The binder covered a patch of a DUF4258 domain-containing protein where several strands lay beside two short helical stretches. This target surface was rich in lysine and arginine, interspersed with tyrosine, histidine and isoleucine. All structures and outcomes here were computed, and no affinity was measured.

Target sequence: MPTIRLCKLLMKEIRFHEHAGEKMRRRGIIKGLALKTLENPEEVKEGKYGRKIAQKVFGEYLLRVIFEDHENFILVITLYLTKPRRYLRE

Starting binder sequence: GRKQEFWDLLDDVIDIFDEALDRNDAVEGVREAYRVARERGLDKYKKVRKVFEELQRLAEKGKQIPPELFDDMIMDLWHAIEEVLAAQ

The two are predicted to dock like this:
């Protein structure tokens, strides 16, 4: 279990794009859930344009956090709640 | 404003793809997302339009589009929106 990589995310400032902040407010997504997902994700998928997706289960929901991983900070671009079976099933 | 229209489109596309994954119908998800963009006139921006055209092209071949391609689509659309807004 490669847990050492999580320390990199914990050492960086976490910033939220204005849109992500507004979406969290509109959809009732608590900021602490996004922070927990970035600090201790169950999976991190690398994507395009230097963007990544961190995900973590909270109860019946999976939070997916789309972010840019910069040298000195993490910028959360957007996020959404979904059902775990869409991404955690084989 | 126009900036908010782009972010609203991104949010709605995410919701459409999430529902399409639930129904296991990626083809209809792409078609619905593109229809929404056209109804709002946001497909007139070339970088935005090209994202939907590529996914629609893949869907027209009758292939299942895996969830990873929806992740790529979200990132492509986000990138296109940022480029359009930066040019404003």
């Amino acid at each position: 279990m490669p847990t050492i990589r999580l320390c990199k995310l914990l050492m960086k400032e976490i910033r939220f794009h204005e849109h992500a902040g507004e979406k969290m407010r509109r959809r009732g997504i608590i900021k602490g859930l996004a922070l927990k997902t970035l600090e201790n994700p169950e999976e991190v998928k690398e994507g395009k344009y230097g963007r990544k997706i961190a995900q973590k289960v909270f109860g019946e929901y999976l939070l997916r956090v789309i972010f840019e991983d910069h040298e000195n900070f993490i910028l959360v671009i957007t996020l959404y709640l979904t059902k775990p079976r869409r991404y955690l099933r084989e | 404003g126009r900036k908010q229209e782009f972010w609203d489109l991104l949010d709605d596309v995410i919701d459409i793809f999430d529902e399409a994954l639930d129904r296991n119908d990626a083809v209809e998800g792409v078609r619905e997302a593109y229809r929404v963009a056209r109804e709002r006139g946001l497909d007139k921006y070339k970088k935005v339009r090209k994202v939907f055209e590529e996914l629609q092209r893949l869907a027209e071949k009758g292939k299942q589009i895996p969830p990873e391609l929806f992740d790529d689509m979200i990132m492509d659309l986000w990138h296109a929106i940022e480029e359009v807004l930066a040019a404003q």

The binder, an 88-residue miniprotein, met the target through its first and fourth helices. Each variant was made from the best design so far and compared with it.

## Variant 1: position 21

The swap was L to V at position 21, in the first helix, where leucine rested against target R86. The binder ended up with about the same predicted binding, and the swap was dropped. Valine still reached R86, so a shorter hydrophobic side chain apparently sufficed.

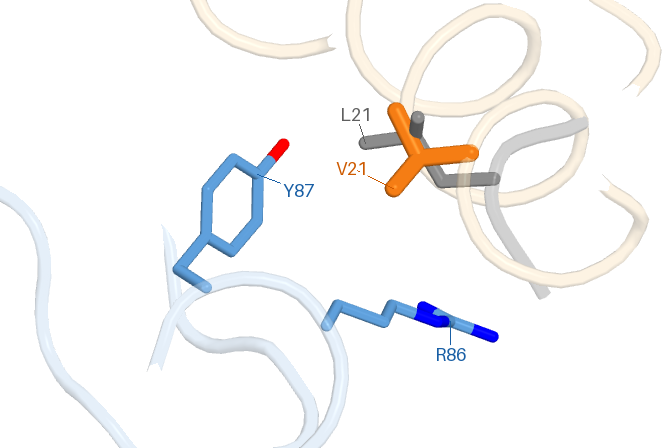
L to V at position 21 near target R86 and Y87, with the old side chain gray, the new one orange and target residues blue. These views use one predicted model apiece and draw its polar contacts as dashes; the text goes by what most predictions agree on, which may be fewer bonds.

## Variant 2: position 67

In the fourth helix, P to Q at position 67 replaced a proline lying against target Y87. The binder was now predicted to bind more readily, and this became the best design so far. Glutamine touched the same tyrosine, so the contacts did not explain the gain.

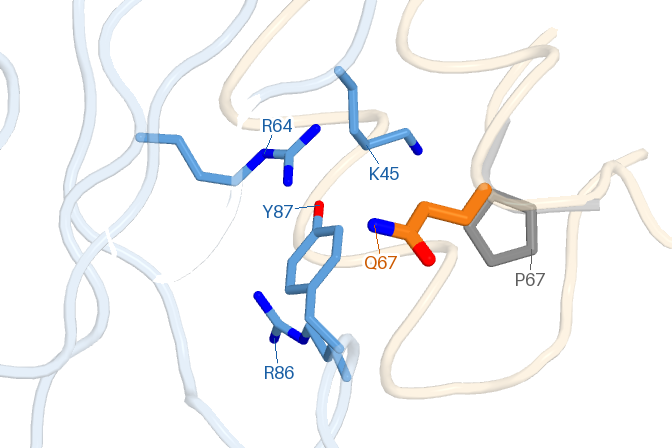
P to Q at position 67, with target K45, R64, R86 and Y87.

## Variant 3: position 75

M to E at position 75 changed a fourth-helix methionine that spread across target G47, K48, Y49, R51, K52 and I53. Predicted binding deteriorated, so methionine stayed. Glutamate hydrogen-bonded to the K48 backbone but lost R51, K52 and I53. Despite the positive charges nearby, this spot probably favored a nonpolar side chain.

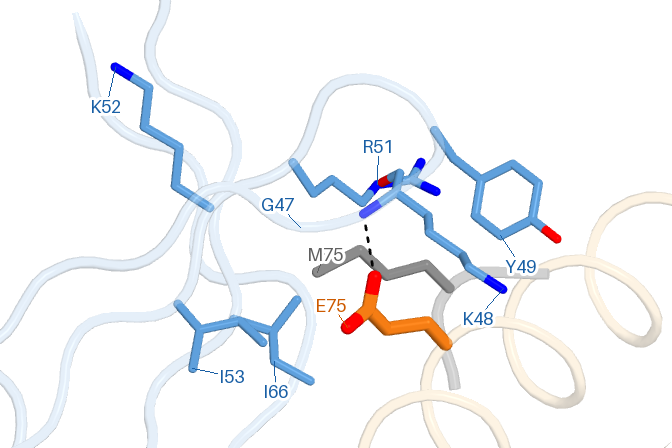
M to E at position 75, with target G47, K48, Y49, R51, K52 and I53.

## Variant 4: position 71

D to I at position 71 removed a fourth-helix aspartate that touched target I53 and formed a salt bridge with target R64. The modelled hold was neither firmer nor looser, and the swap was set aside. Isoleucine kept the I53 contact, while binder Q67 gained a hydrogen bond to target K45, perhaps offsetting the lost bridge.

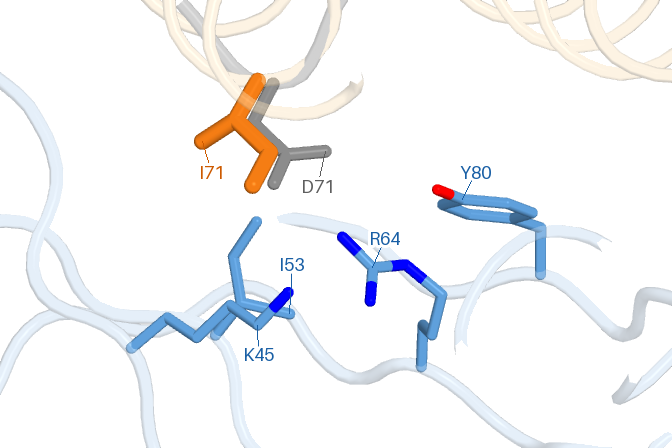
D to I at position 71, with target K45, I53, R64 and Y80.

## Variant 5: position 14

I to S at position 14 altered a first-helix isoleucine that leaned on target Y80. Following this swap, the target was expected to be bound less well, and isoleucine was retained. Serine lost Y80 and only grazed target K23. It was probably too small to cover the aromatic ring.

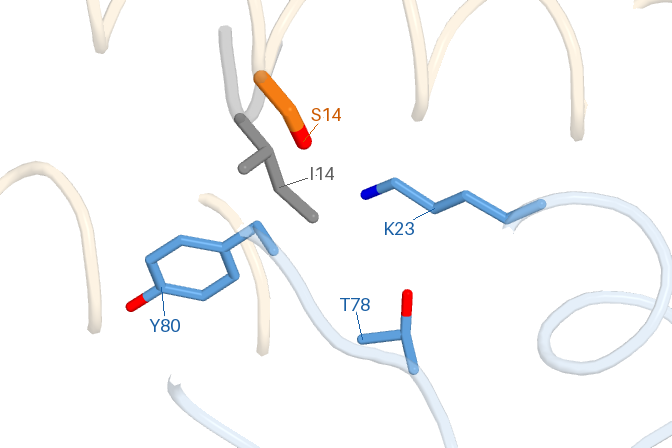
I to S at position 14, with target K23, T78 and Y80.

## Variant 6: positions 74 and 76

Two fourth-helix swaps came together, I to G at position 74 and D to L at position 76. The isoleucine touched target Y80, while the aspartate formed a salt bridge with target K48 and a hydrogen bond with target Y49. The binder ended up with far worse predicted binding, and neither swap was kept.

Glycine made no lasting contact, and leucine merely rested on Y49. Lost packing, lost polar bonds and glycine's tendency to destabilize helices could all have contributed, but their effects could not be separated.

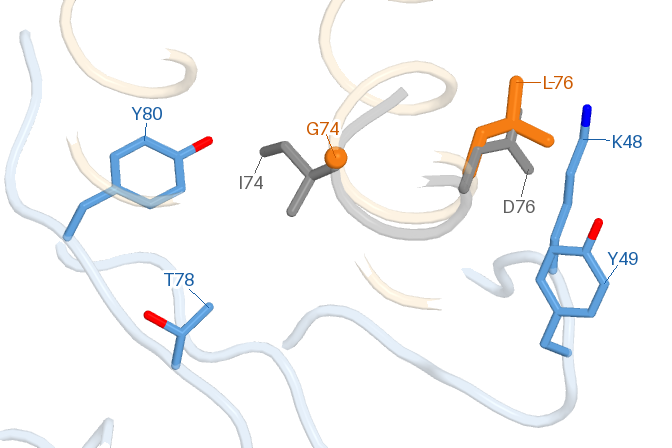
I to G at position 74 and D to L at position 76, with target K48, Y49 and Y80.

## Variant 7: position 19

E to Y at position 19 replaced a first-helix glutamate that only brushed target R86. The binder was predicted to bind much as before, and the swap was not adopted. Tyrosine found no stable partner, suggesting that this position lay outside the working interface.

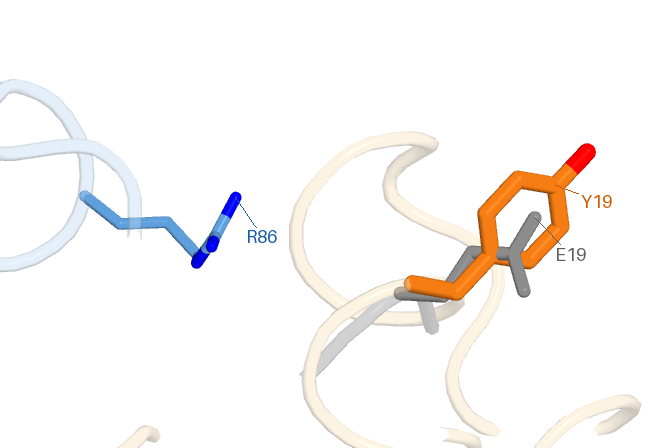
E to Y at position 19, with target R86.

## Variant 8: position 82

E to R at position 82 reversed the charge of a fourth-helix glutamate that bridged to target R51 but also sat near the like-charged target E68. Predicted binding held steady, and glutamate stayed. Arginine made no persistent contact. Losing an attraction and a repulsion together may have left little net change.

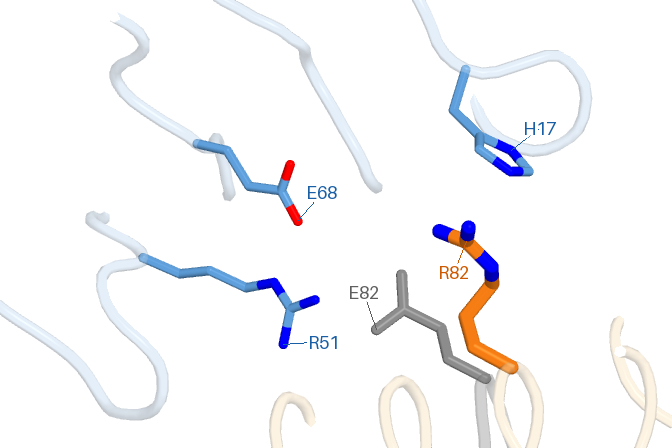
E to R at position 82, with target H17, R51 and E68.

## Variant 9: position 7

W to T at position 7 shrank a first-helix side chain that lay against target H17 and H19. Judged against the best design so far, the computed hold was about as firm, and the swap was left behind. Threonine touched only H19, so a large ring seemed dispensable here.

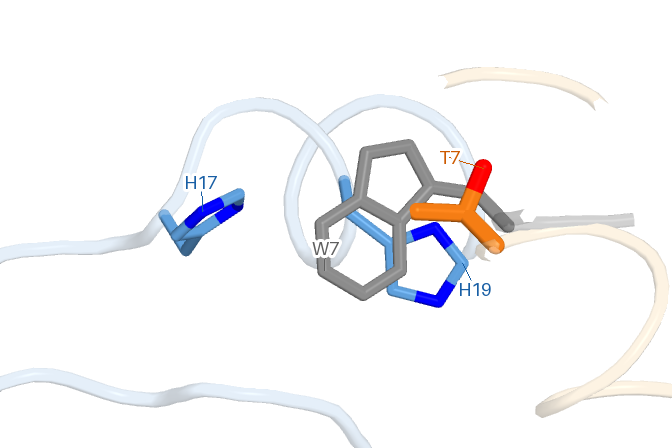
W to T at position 7, with target H17 and H19.

## Variant 10: position 14

I to T at position 14 again changed the isoleucine beside target Y80. The target was expected to be bound about as well, and isoleucine remained. Unlike serine, threonine preserved the Y80 contact. It branches close to the backbone, as isoleucine does, and its extra methyl group probably supplied the bulk that serine lacked.

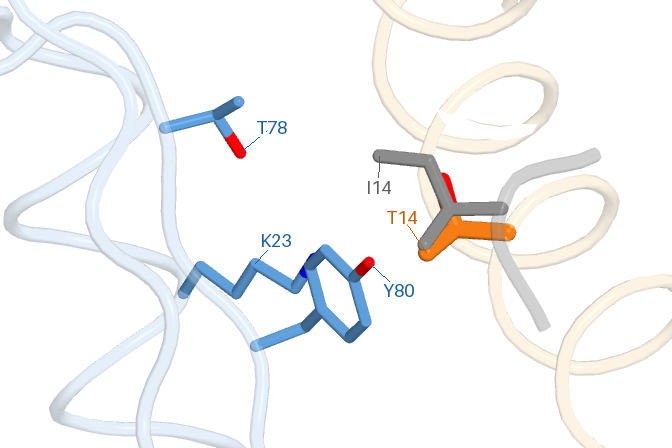
I to T at position 14, with target K23, T78 and Y80.

## Variant 11: positions 11 and 82

This variant combined D to R at position 11 with E to D at position 82. The first-helix aspartate hydrogen-bonded to target H19 and formed a salt bridge with target K23, while the glutamate paired with target R51. The binder ended up far worse in predicted binding, and both swaps were discarded.

Binder D82 kept its predecessor's contacts, whereas binder R11 lost H19 and K23 and brought positive charge up to target R26. That made position 11 the likelier cause, although this variant could not isolate it.

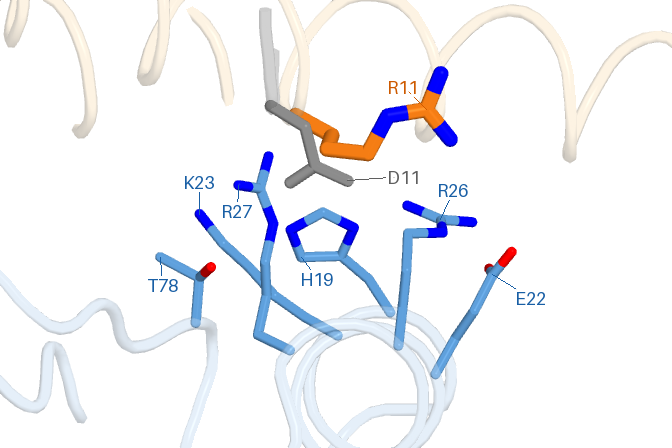
D to R at position 11, with target H19, K23, R26 and R27.

## Variant 12: positions 72 and 75

D to Q at position 72 accompanied M to K at position 75. The aspartate touched target K48, and the methionine covered the target from G47 to Y49 and from R51 to I53. The binder was now predicted to bind far less readily, so neither was carried forward.

Glutamine lost steady contact. Lysine hydrogen-bonded to the backbone of target E46, but of methionine's partners it kept only G47 and R51. Binder D76 also lost its bonds to target K48 and Y49. Removing an acid and adding a base probably suited this positive patch poorly, though neither swap was tested alone.

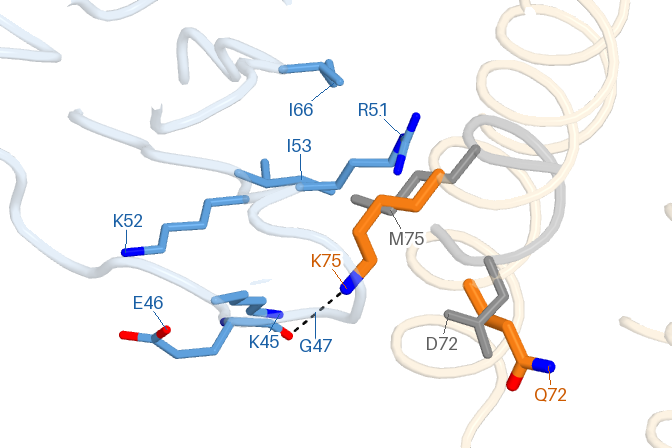
D to Q at position 72 and M to K at position 75, with target E46, G47, R51 and I53.

## Variant 13: position 4

Q to K at position 4 changed a glutamine near the start of the first helix that scarcely reached target R26. Predicted binding was essentially unchanged, and the swap was passed over. Lysine had no regular contact, so the added charge was probably too peripheral to matter.

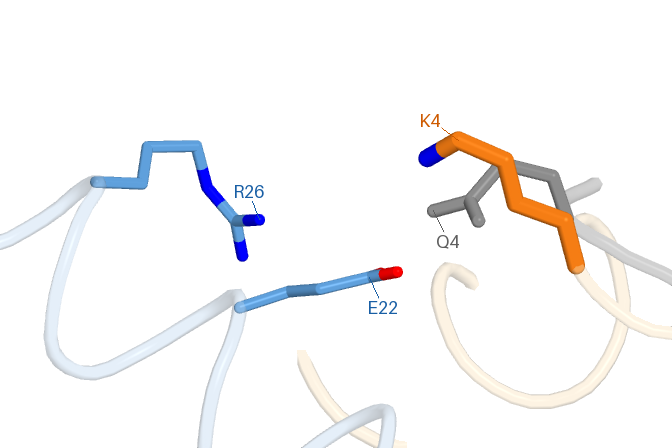
Q to K at position 4, with target E22 and R26.

## Variant 14: position 11

D to Q at position 11 neutralized the aspartate that bonded to target H19 and K23. The modelled hold was far looser, and aspartate was kept. Glutamine hydrogen-bonded to K23 and touched target R27, but the salt bridge and the H19 bond were gone. Together with the arginine variant, this suggested that the site needed a negative charge, perhaps on a short side chain.

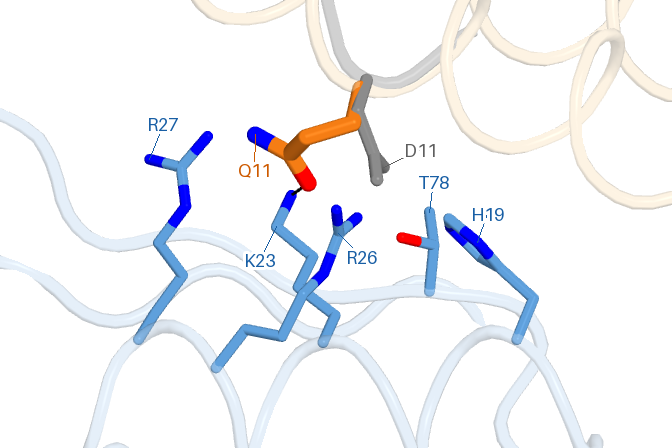
D to Q at position 11, with target H19, K23, R26 and R27.

## Variant 15: positions 7 and 75

W to Y at position 7 was paired with M to L at position 75. The tryptophan lay on target H17 and H19, and the methionine on the target stretch between G47 and I53. Following these swaps, the target was expected to be bound better, and both entered the best design so far.

Tyrosine kept both histidines, and leucine kept target G47, K48, Y49 and R51 while giving up K52 and I53. Binder Q67 gained a hydrogen bond to the backbone of target R86. Leucine preserved the nonpolar character that glutamate and lysine had removed, but neither swap could be credited alone.

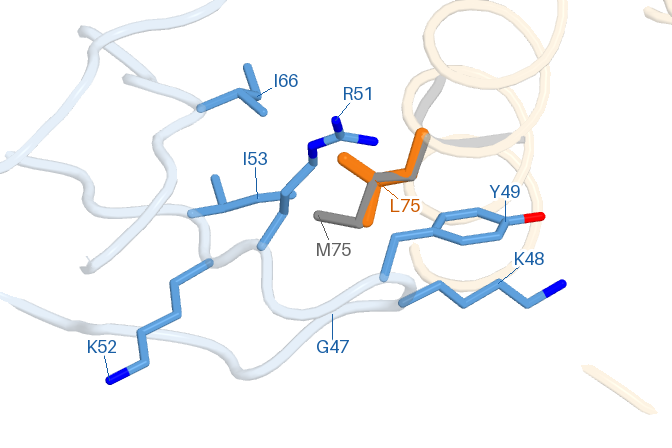
M to L at position 75, with target G47, K48, Y49, R51, K52 and I53.

## Variant 16: position 67

Q to P at position 67 restored the original residue, replacing a glutamine that touched target Y87 and bonded to the target R86 backbone. The binder ended up with worse predicted binding, so glutamine stayed. Proline still touched Y87 but could not donate that hydrogen bond. This may have mattered, although glutamine had already been favored before the bond appeared.

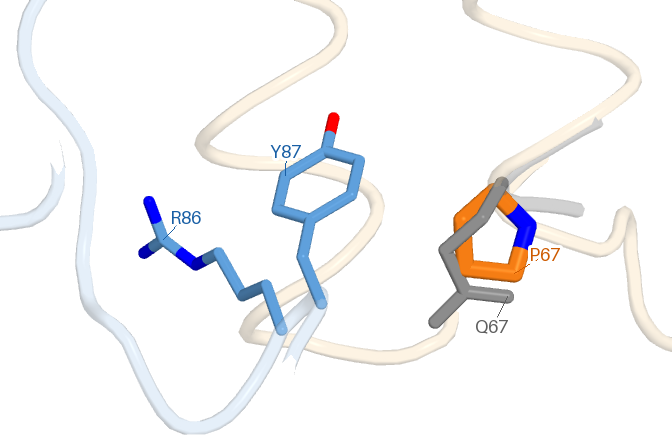
Q to P at position 67, with target R86 and Y87.

## Variant 17: position 18

D to P at position 18 replaced a first-helix aspartate that hydrogen-bonded to target T82 and held target R86 through a salt bridge and a backbone hydrogen bond. The binder was now predicted to bind far less readily, and the swap was rejected.

Proline touched target Y80 and L88 instead, and binder L21 lost target R86 and Y87. Lacking a backbone NH, proline probably distorted the helix and shifted its neighbors.

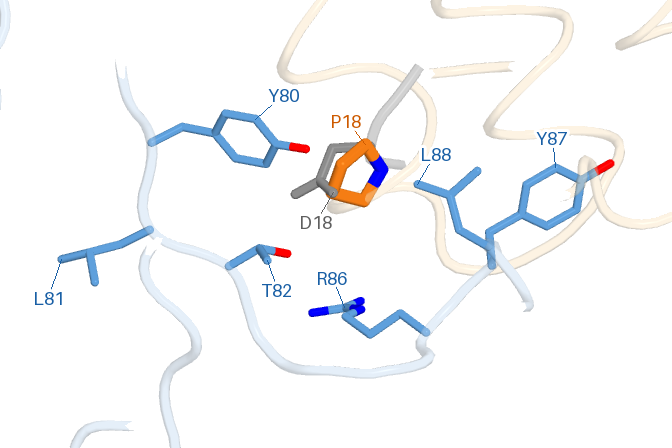
D to P at position 18, with target Y80, T82, R86, Y87 and L88.

## Variant 18: position 18

D to H at position 18 changed the same aspartate, with its bonds to target T82 and R86. Predicted binding improved, and the swap was kept. Histidine nestled against target Y80, R86 and Y87 and hydrogen-bonded to Y87. A ring able to both pack and hydrogen-bond apparently outweighed the salt bridge, so lost charge alone was unlikely to explain the proline result.

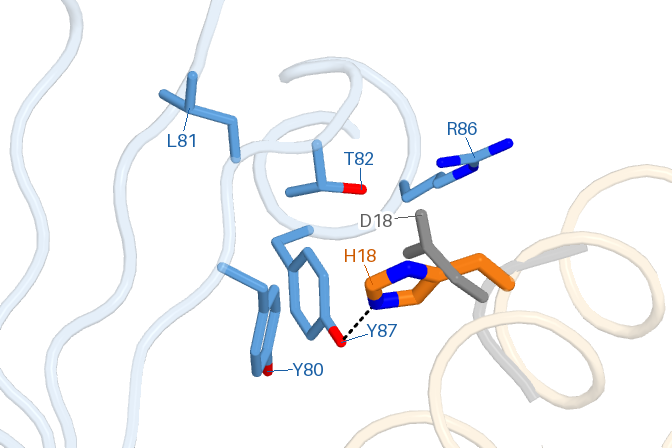
D to H at position 18, with target Y80, T82, R86 and Y87.

## What the target favored

The best design overall carried W to Y at position 7, D to H at position 18, P to Q at position 67 and M to L at position 75. It was predicted to bind far better than the start, with a confidently modelled interface.

Final binder sequence: GRKQEFYDLLDDVIDIFHEALDRNDAVEGVREAYRVARERGLDKYKKVRKVFEELQRLAEKGKQIPQELFDDMILDLWHAIEEVLAAQ

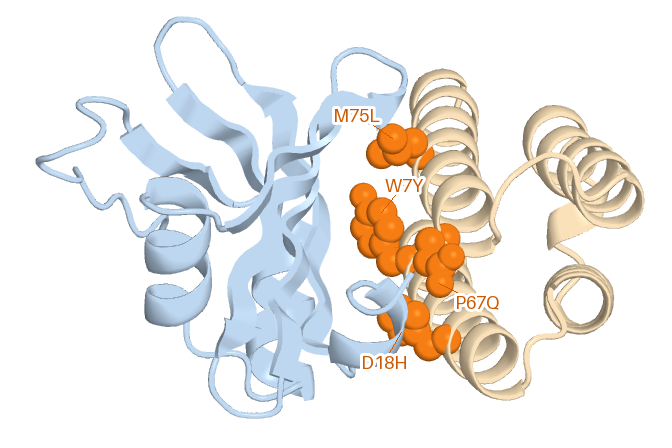
The final complex, with the target pale blue, the binder pale orange and side chains that differ from the start as orange spheres.

On the binder's first helix, the predictions favored aspartate at position 11 facing target H19 and K23, isoleucine or threonine at 14 against target Y80, and histidine at 18 among target Y80, R86 and Y87. On the fourth, they favored glutamine at 67 beside target R86 and Y87, and methionine or leucine at 75 over target G47 to Y49 and R51. Binder I74 and D76 looked worth preserving, though they were only changed together. Binder positions 4, 7, 19, 21, 71 and 82 each tolerated the single swap tried there.

The predictions argued against removing the acid at binder position 11, shrinking 14 to serine, placing proline at 18 or 67, or putting a charge at 75. Even on this positive surface, they favored acids only at particular sites, with close packing against the target's tyrosines in between.